Substitutions in a minibinder against a Cladophialophora reductase

The surface covered by the binder lay on the 3-oxoacyl-[acyl-carrier protein] reductase of Cladophialophora and took in strands near the start of the chain, the neighbouring helices and several loops. The binder was a minibinder of 79 residues. All structures were predicted, and every outcome was computed from those models rather than measured.

Target sequence: MRGRGEGCIINIASRAGTVTLPFAGAYSIAKCGLIRATACWQAELEVDGFGDKIHLYALHPGAVKTDMVLPIEDKVKRKYPEITAKWATFQKAFRVRPEVCGQTCAYLSTGRGKVLRGRYWDCEQDIGHVVAAGEEALHGLYDLKVDFLGGLPNDGGTAVATMERQ

Starting binder: MRIERARDGDLPFLRRERGDKVVLRFTANMPPEDEDEVRSLAREIVEEALPFVIINGDGPSERQLELAREVLRRLREAS

The predicted pose of the binder on its target:
């Protein structure tokens, strides 16, 4: 009758989980965790055979102006006024309307964005354009990564151990 | 497809069918009784294999992760 286990899960993450923000580490860790969990759980769904039916996304809702964007303590603001003033200036550039996030959620819920499953998405970008680029073009993109010096591989030191083996 | 927010009291809780889909929204500001209702609806989605959309909202990330993990665990067990 109905398809088994069909669905869409949207974890509201943040760009704060992808950038370094002094004195907002707990918030950044939490949002970074959502991005990583989304990728891991989608990979587990793929292993279990549900990857084509259940799609997870880590969604940055855009730079939406709100009453509180970063939970920075008052004592930190008093001790480091220059850094926290830079964030106030940064937040003034937030111009994204809340309905953009809602439209993105609606788009993802249709399954049309499945090439982005398991990935981080920014509501401020043109999702139709990125989806049209196709899965191959998105390989290694829209996810957390560490770039290594001079193209050194992120292999846990295997290349170095191989060269040093006796 | 249309997503409605929860009514007055500024409680962002959603339940909506569009076609045959059920839409759930989890938030950390949700009172405990509404959290139990959302968990009950998520269980129903899994047990009846209903098409669904779950939006894990803007609450504390530990709570978001716990709720999302529970839904995924139930989905896996129902298969």
């Amino acid at each position: 009758m109905r398809g088994r286990g069909e669905g869409c899960i949207i974890n509201i993450a943040s760009r704060a989980g992808t950038v370094t923000l002094p004195f907002a580490g707990a918030y950044s860790i939490a949002k970074c965790g959502l991005i990583r969990a989304t990728a891991c759980w989608q990979a587990e769904l793929e292993v279990d055979g549900f990857g084509d039916k259940i799609h997870l996304y880590a969604l940055h809702p855009g730079a939406v102006k709100t009453d509180m964007v970063l939970p920075i303590e008052d004592k930190v603001k008093r001790k480091y006024p220059e850094i926290t003033a830079k964030w106030a200036t940064f937040q003034k550039a937030f111009r994204v309307r809340p309905e953009v996030c809602g439209q993105t959620c609606a788009y993802l819920s249709t399954g049309r964005g499945k090439v982005l499953r398991g990935r981080y998405w920014d509501c401020e970008q043109d999702i139709g354009h990125v989806v049209a680029a196709g899965e191959e073009a998105l390989h290694g993109l829209y996810d957390l990564k560490v770039d290594f010096l001079g193209g050194l591989p992120n292999d846990g030191g295997t290349a170095v151990a191989t060269m040093e083996r006796q | 497809m249309r997503i409605e927010r929860a009514r007055d009291g500024d409680l962002p809780f959603l339940r909506r069918e569009r076609g045959d889909k059920v839409v759930l929204r989890f938030t950390a500001n949700m009172p405990p009784e509404d959290e139990d209702e959302v968990r009950s609806l998520a269980r129903e989605i899994v047990e009846e294999a209903l098409p669904f959309v779950i939006i894990n909202g803007d609450g504390p990330s530990e709570r978001q992760l716990e709720l999302a993990r529970e839904v995924l665990r139930r989905l896996r067990e129902a298969s």

Each variant was made from the parent, meaning the best design up to that point, and compared with it. Substitutions always refer to the binder.

The first variant combined F52L in the third strand with R69E in the second helix. The starting design could not be placed reliably on the target, so neither old residue had known contacts. The pair made for a worse predicted binder. Shrinking an aromatic side chain and reversing a charge left the placement uncertain, with no contacts to explain the decline.

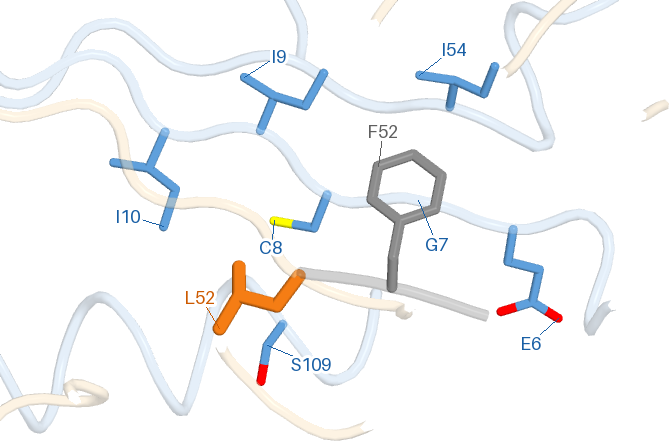
F52L near target E6, G7, C8, I9 and I54, with the old side chain in gray, the new one in orange and target residues in blue. Here and below, any dashes link polar atoms that lie close in one sampled model; the discussion ignores those that don't recur across predictions.

L50I, in a loop, came with Q64E and L72F in the second helix, again at positions without assignable partners. Introduced together, they compromised the predicted affinity. This variant also failed to settle on the target, and the loss could not be traced to any one substitution.

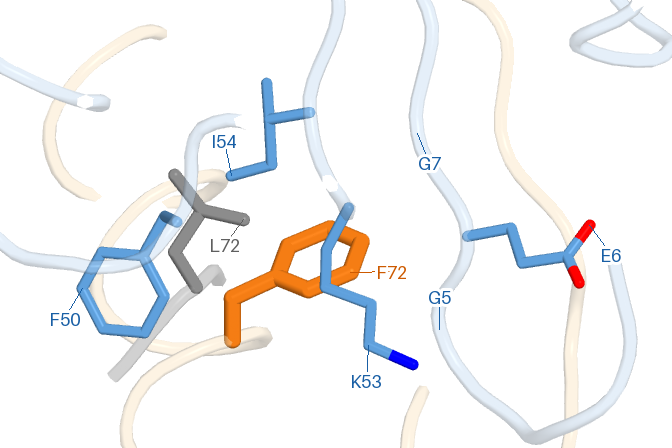
L72F near target G5, E6, G7, F50 and I54, with the old binder laid onto the new pose.

The next variant carried I3K near the N-terminus, V53G in the third strand and Q64Y, none of which replaced a known contact. Relative to the parent, modelled binding deteriorated. Glycine generally destabilizes a strand, but with the docking still unresolved that remained a guess.

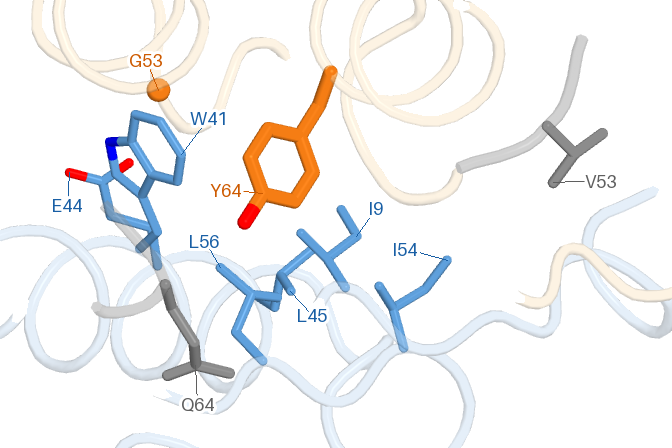
Q64Y and V53G near target I9, W41, E44, L45 and L56, with the old binder laid onto the new pose.

K21R in the second strand was joined by F52W and I55L in the third, where the parent's contacts were equally undefined. They made the predicted interaction weaker. All three kept the broad chemistry of the old residue, and no dependable binding mode emerged to show why they fared worse.

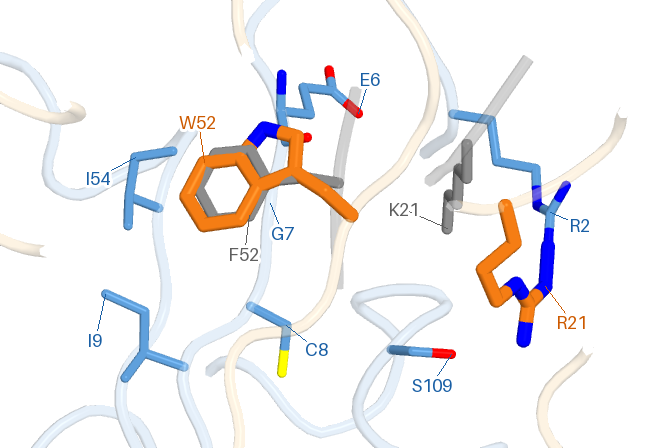
F52W and K21R near target R2, E6, C8, I9 and S109.

P51L, just before the third strand, was tried with Q64H and L72M, also without established partners to lose. Against the target, this set made for a worse binder in the prediction. Its position stayed ambiguous and offered no explanation, and the starting design remained the parent.

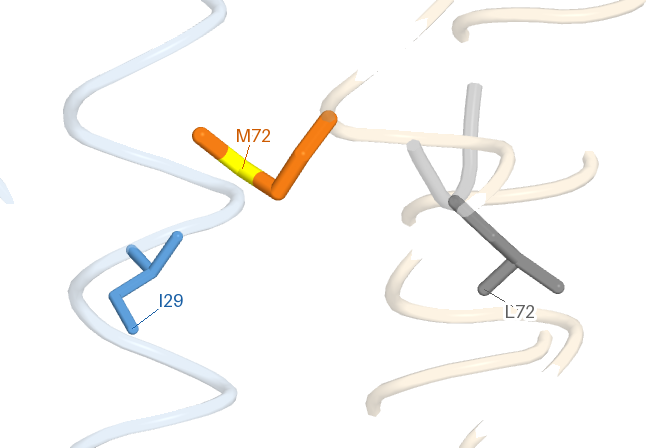
L72M near target I29, with the old binder laid onto the new pose.

E62F and L72F in the second helix were combined with S79L at the C-terminus, all at positions with no defined contacts. The computed affinity was greatly improved, and this variant became the parent. The binder now took up a definite position. F62 lay against target A26, I29 and A30, F72 nestled among target W41, L45 and L56, and L79 met target F50 and I54. Replacing a charged and a polar residue with greasy ones, and enlarging a leucine, probably let the helix and its tail cover a long hydrophobic stretch. No substitution could be credited alone, and L72F had already appeared in a losing combination.

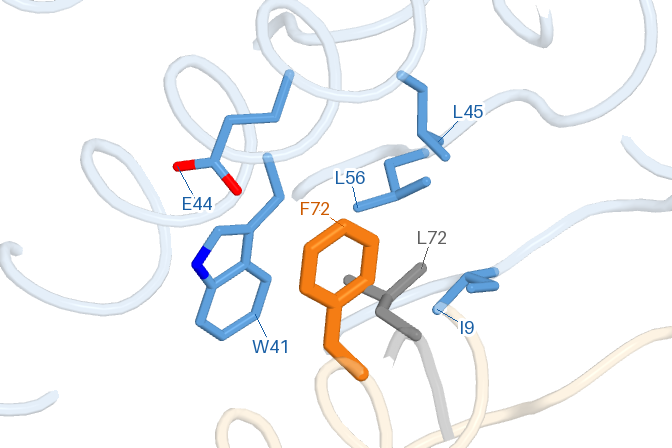
L72F among target I9, W41, E44, L45 and L56.

L14T in the first strand, N56I in the third and G59S in the following loop came next. L14 and G59 had no persistent contacts, while N56 paired its backbone with target I10 and I12 and hydrogen-bonded to target N11. Predicted binding improved, and all three were carried forward. I56 kept the backbone pairing and rested against N11, S59 grazed target Y27 and K31, and T14 stayed clear. Isoleucine favors strand geometry and may have steadied the paired segment, although its contribution was not isolated.

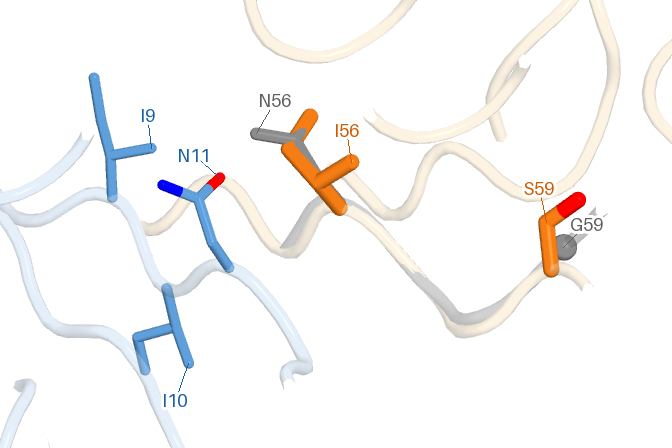
N56I and G59S, shown with target I9, I10 and N11.

R2K, K21R and Q64D were then introduced. R2 had no lasting partner and K21 leaned on target S109, while Q64 hydrogen-bonded to target K31 and the backbone of target I12 and touched target L34. The modelled interaction became much weaker. K2 remained free, R21 bonded to the S109 backbone, and D64 kept only a salt bridge with K31. Binder D58 lost its own bridge to K31 and its contact with target M68, and I56 left N11. Aspartate is shorter than glutamine and lacks its hydrogen-bond donor, so it may have given up the link to I12 while competing with D58 for the lysine.

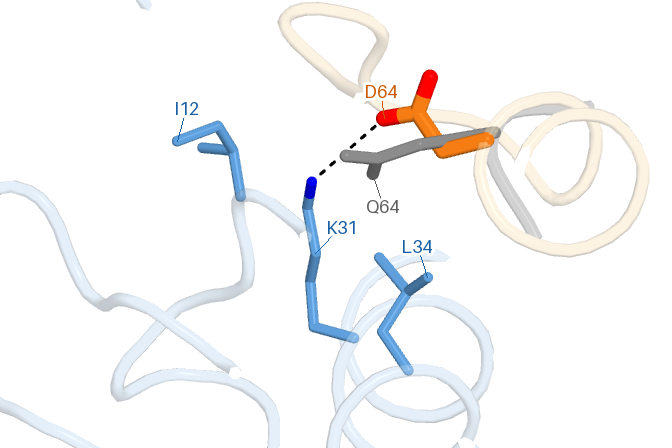
Q64D beside target I12, K31 and L34.

I55Q, L65H and A68L altered three nonpolar contacts. I55 had rested on target I12, L65 on target G33 and L34, and A68 on target W41. They made for a far worse predicted binder, which no longer had a reliable placement. Polar groups at 55 and 65 would be costly to bury, and leucine at 68 may have crowded the tryptophan, but these possibilities could not be separated.

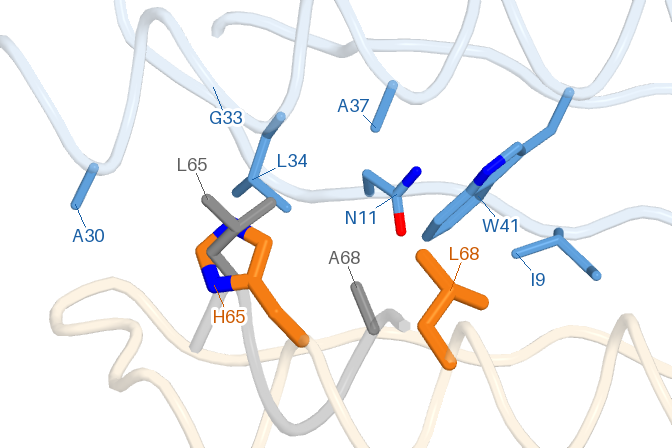
L65H and A68L near target A30, G33, L34, A37 and W41.

R5V, A49G and S59G all fell in loops. R5 had no regular partner, A49 brushed target G3, R4 and G5, and S59 lightly met target Y27 and K31. The predicted affinity was compromised. V5 and G49 held no steady contacts, G59 only skimmed target M68, and binder P60 lost its contact with target P71. Glycines on both sides of the third strand may have made that segment too flexible.

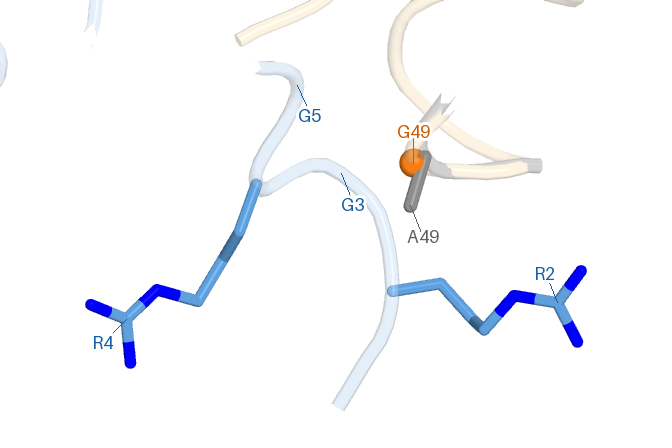
A49G near target R2, G3, R4 and G5.

K21R returned with I55F and D58Q. In the parent, K21 touched target S109, I55 and D58 both lay against target I12, and D58 also contacted target M68 and formed a salt bridge with target K31. Computed binding deteriorated sharply. R21 again bonded to the S109 backbone, F55 shifted to target I10 and C105, and Q58 kept only faint contact with the aspartate's partners. Loosening the hold on I12 from two positions, along with removing the charge, was a plausible cause.

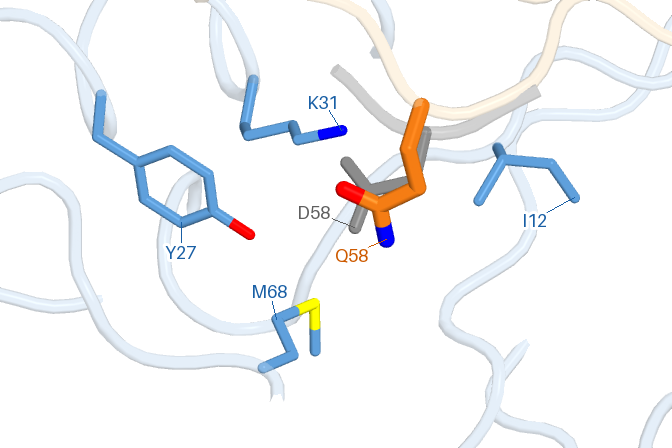
D58Q beside target I12, Y27, K31 and M68.

I56V was paired with L79H. I56 had been backbone-paired with target I10 and I12 and in contact with target N11, and L79 had lain on target F50 and I54. The pair made the predicted interaction much weaker. V56 kept the pairing but no longer reached N11, while H79 retained the leucine's neighbours. Binder I55 gained target C105, but F52 lost its backbone bond to target E6. A shorter side chain on the strand and a polar ring on a greasy patch could each have contributed.

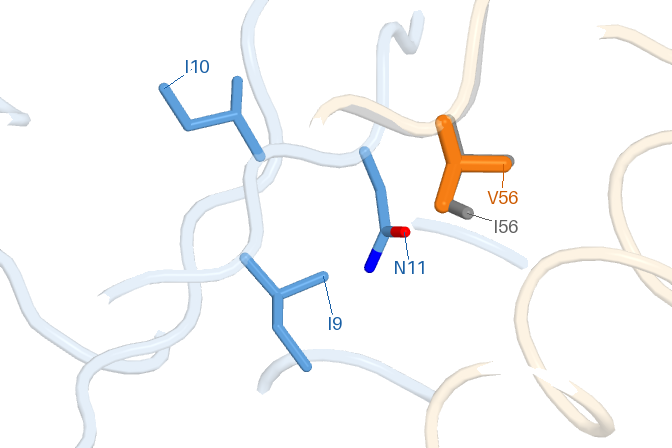
I56V beside target I9, I10 and N11.

K21Q, D58E and P60Y followed. K21 had contacted target S109, D58 target I12, K31 and M68, and P60 target P71. They made for an essentially unchanged binder in the model, and the parent was kept. Q21 bonded to the S109 backbone, E58 held only I12, and Y60 spanned target Y27 and P71. The added aromatic contact may have offset the losses at 58; in any case, the salt bridge to K31 was dispensable in this combination.

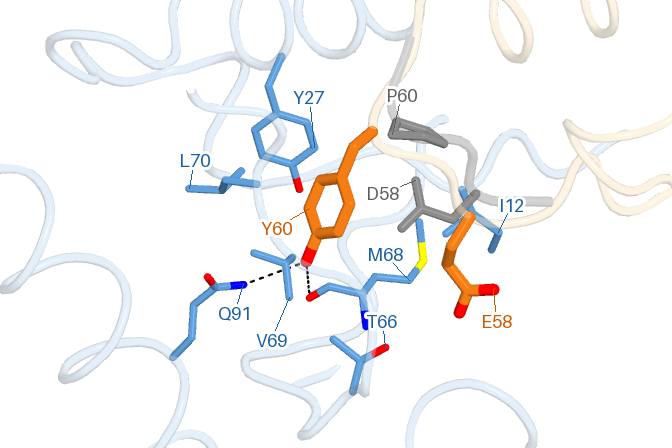
D58E and P60Y near target I12, Y27, T66, M68 and L70.

F52I and I54W both lay in the third strand. F52 had paired its backbone with target E6 and C8 and lain against target E6, G7, C8 and I54. Binder I54 had paired with target C8 and I10 and touched target I9. The expected affinity was severely compromised. W54 kept the old contacts and binder L75 gained target I54, but I52 retained only the backbone link to C8. This suggested that the phenyl ring had been holding down that end of the strand, though the bulky tryptophan may also have cost something.

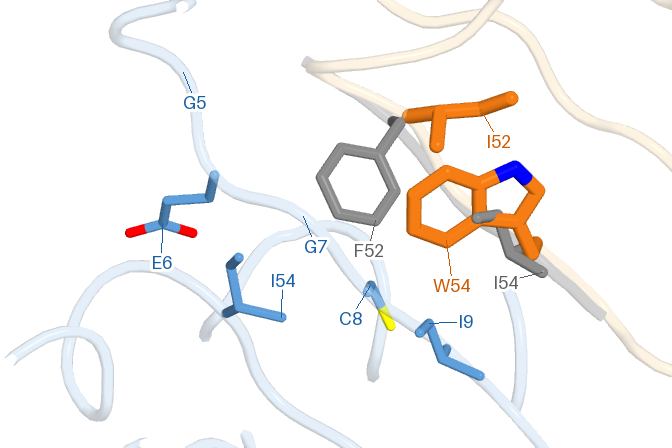
F52I and I54W near target E6, G7, C8, I9 and I54.

F52P and I54H changed the same residues, which paired along target E6, C8 and I10, while Q64M replaced the glutamine that contacted target I12, K31 and L34. Predicted binding deteriorated greatly, and the binder could no longer be positioned with confidence. Proline lacks the backbone NH used in strand pairing, histidine is more polar than isoleucine, and methionine cannot reproduce an amide's hydrogen bonds. Any of these could have undone the interface.

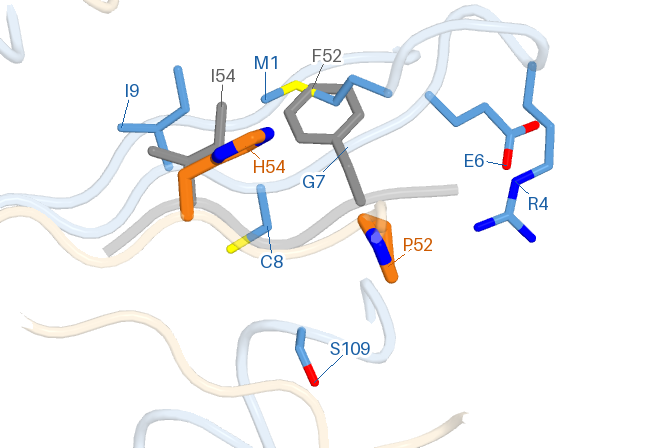
F52P and I54H near target R4, E6, G7, C8 and I9.

D36E in the first helix was combined with D58E and Q64D. D36 had no stable target contact, whereas D58 and Q64 both engaged target I12 and K31, also touching target M68 and L34 respectively. The modelled interaction became far weaker. E36 stayed clear, E58 merely grazed I12, and D64 again had only the bridge to K31. Binder I55 gained target I10, but I56 lost target N11 and P60 lost target P71. Since D58E had been tolerated in another combination and both Q64D variants fell steeply, losing the glutamine was the likeliest cause.

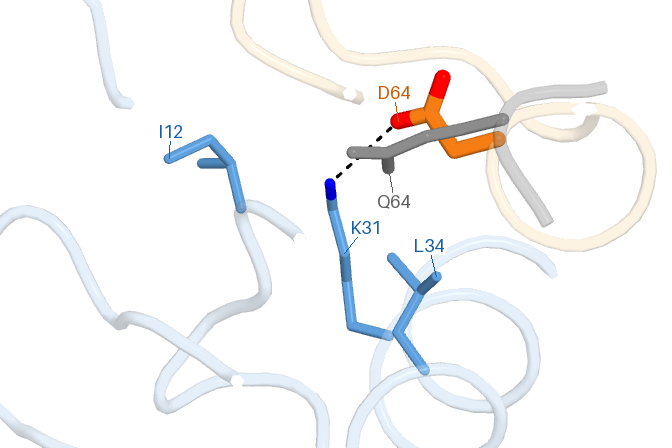
Q64D with target I12, K31 and L34.

A49P was tried with R69N. A49 had lightly touched target G3, R4 and G5, and R69 had lain against target W41. The result was a binder predicted to be about as good as the parent, which was retained. N69 still met W41 and P49 brushed R4, while binder E48 gained a backbone hydrogen bond to R4 and P51 came to rest against it. These additions brought no net benefit, and position 69 apparently did not require a positive charge in this setting.

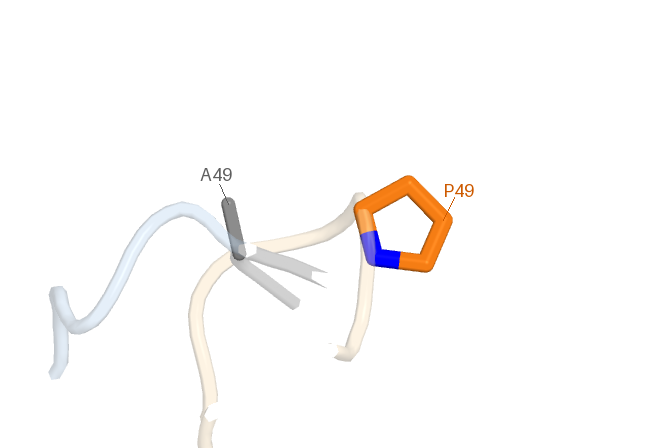
A49P with the old binder laid onto the new pose and no target residue close enough to be drawn.

K21Q was then combined with V53L. K21 had touched target S109, and V53 target C8 and S109. The predicted affinity was improved, and both substitutions were kept. Q21 only skimmed S109, while L53 held the valine's partners and also reached target I10. Binder F52 gained target I9, and the S59 backbone hydrogen-bonded to target K31. The longer leucine probably filled the space beside the paired strands better, although it was never tried alone.

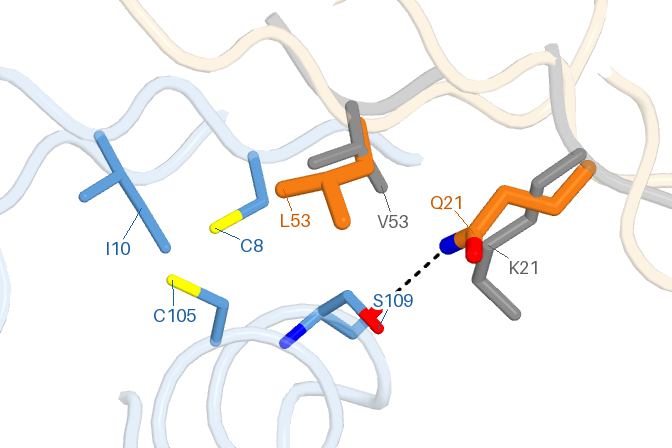
V53L and K21Q near target C8, I10, C105 and S109.

That variant was the best overall. It carried L14T, K21Q, V53L, N56I, G59S, E62F, L72F and S79L, had a confidently modelled interface, and was predicted to bind far better than the starting design.

Final binder: MRIERARDGDLPFTRRERGDQVVLRFTANMPPEDEDEVRSLAREIVEEALPFLIIIGDSPSFRQLELAREVFRRLREAL

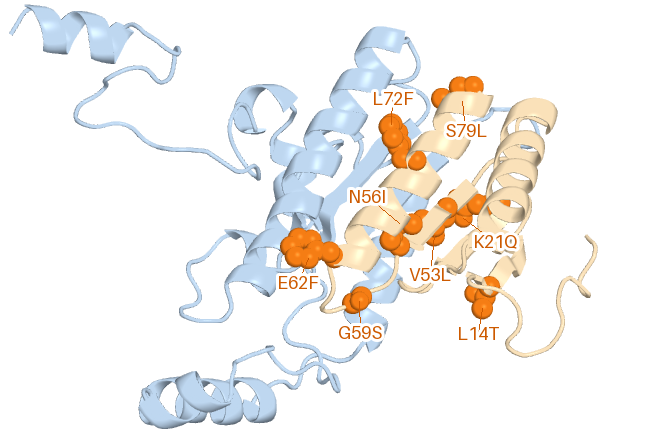
The final complex, with the target in pale blue, the binder in pale orange and side chains that differ from the start as orange spheres.

The predictions favored a binder that laid a strand alongside target residues 6 to 12 and covered the adjoining hydrophobic surface with a helix. On the strand, binder positions 52, 54 and 56 supplied the backbone pairing. The preferred side chains were phenylalanine at 52, leucine at 53 and isoleucine at 54, 55 and 56. Along the helix and tail, the models favored F62 against target A26, I29 and A30, L65 against target G33 and L34, a small A68 and an aromatic F72 at target W41, and L79 against target F50 and I54.

Among the polar residues, the best supported was binder Q64, whose amide reached both the backbone of target I12 and target K31. Binder D58 bridged to target K31, though it could be replaced in one combination. Binder R76 formed salt bridges with target E44 and D48, and R18 hydrogen-bonded to target S109, but neither was varied. The predictions argued against proline or polar residues in the paired strand, glycines in its flanking loops, histidine at 65 or 79, added bulk at 68 and aspartate at 64. Each of these preferences was inferred from substitutions made in groups.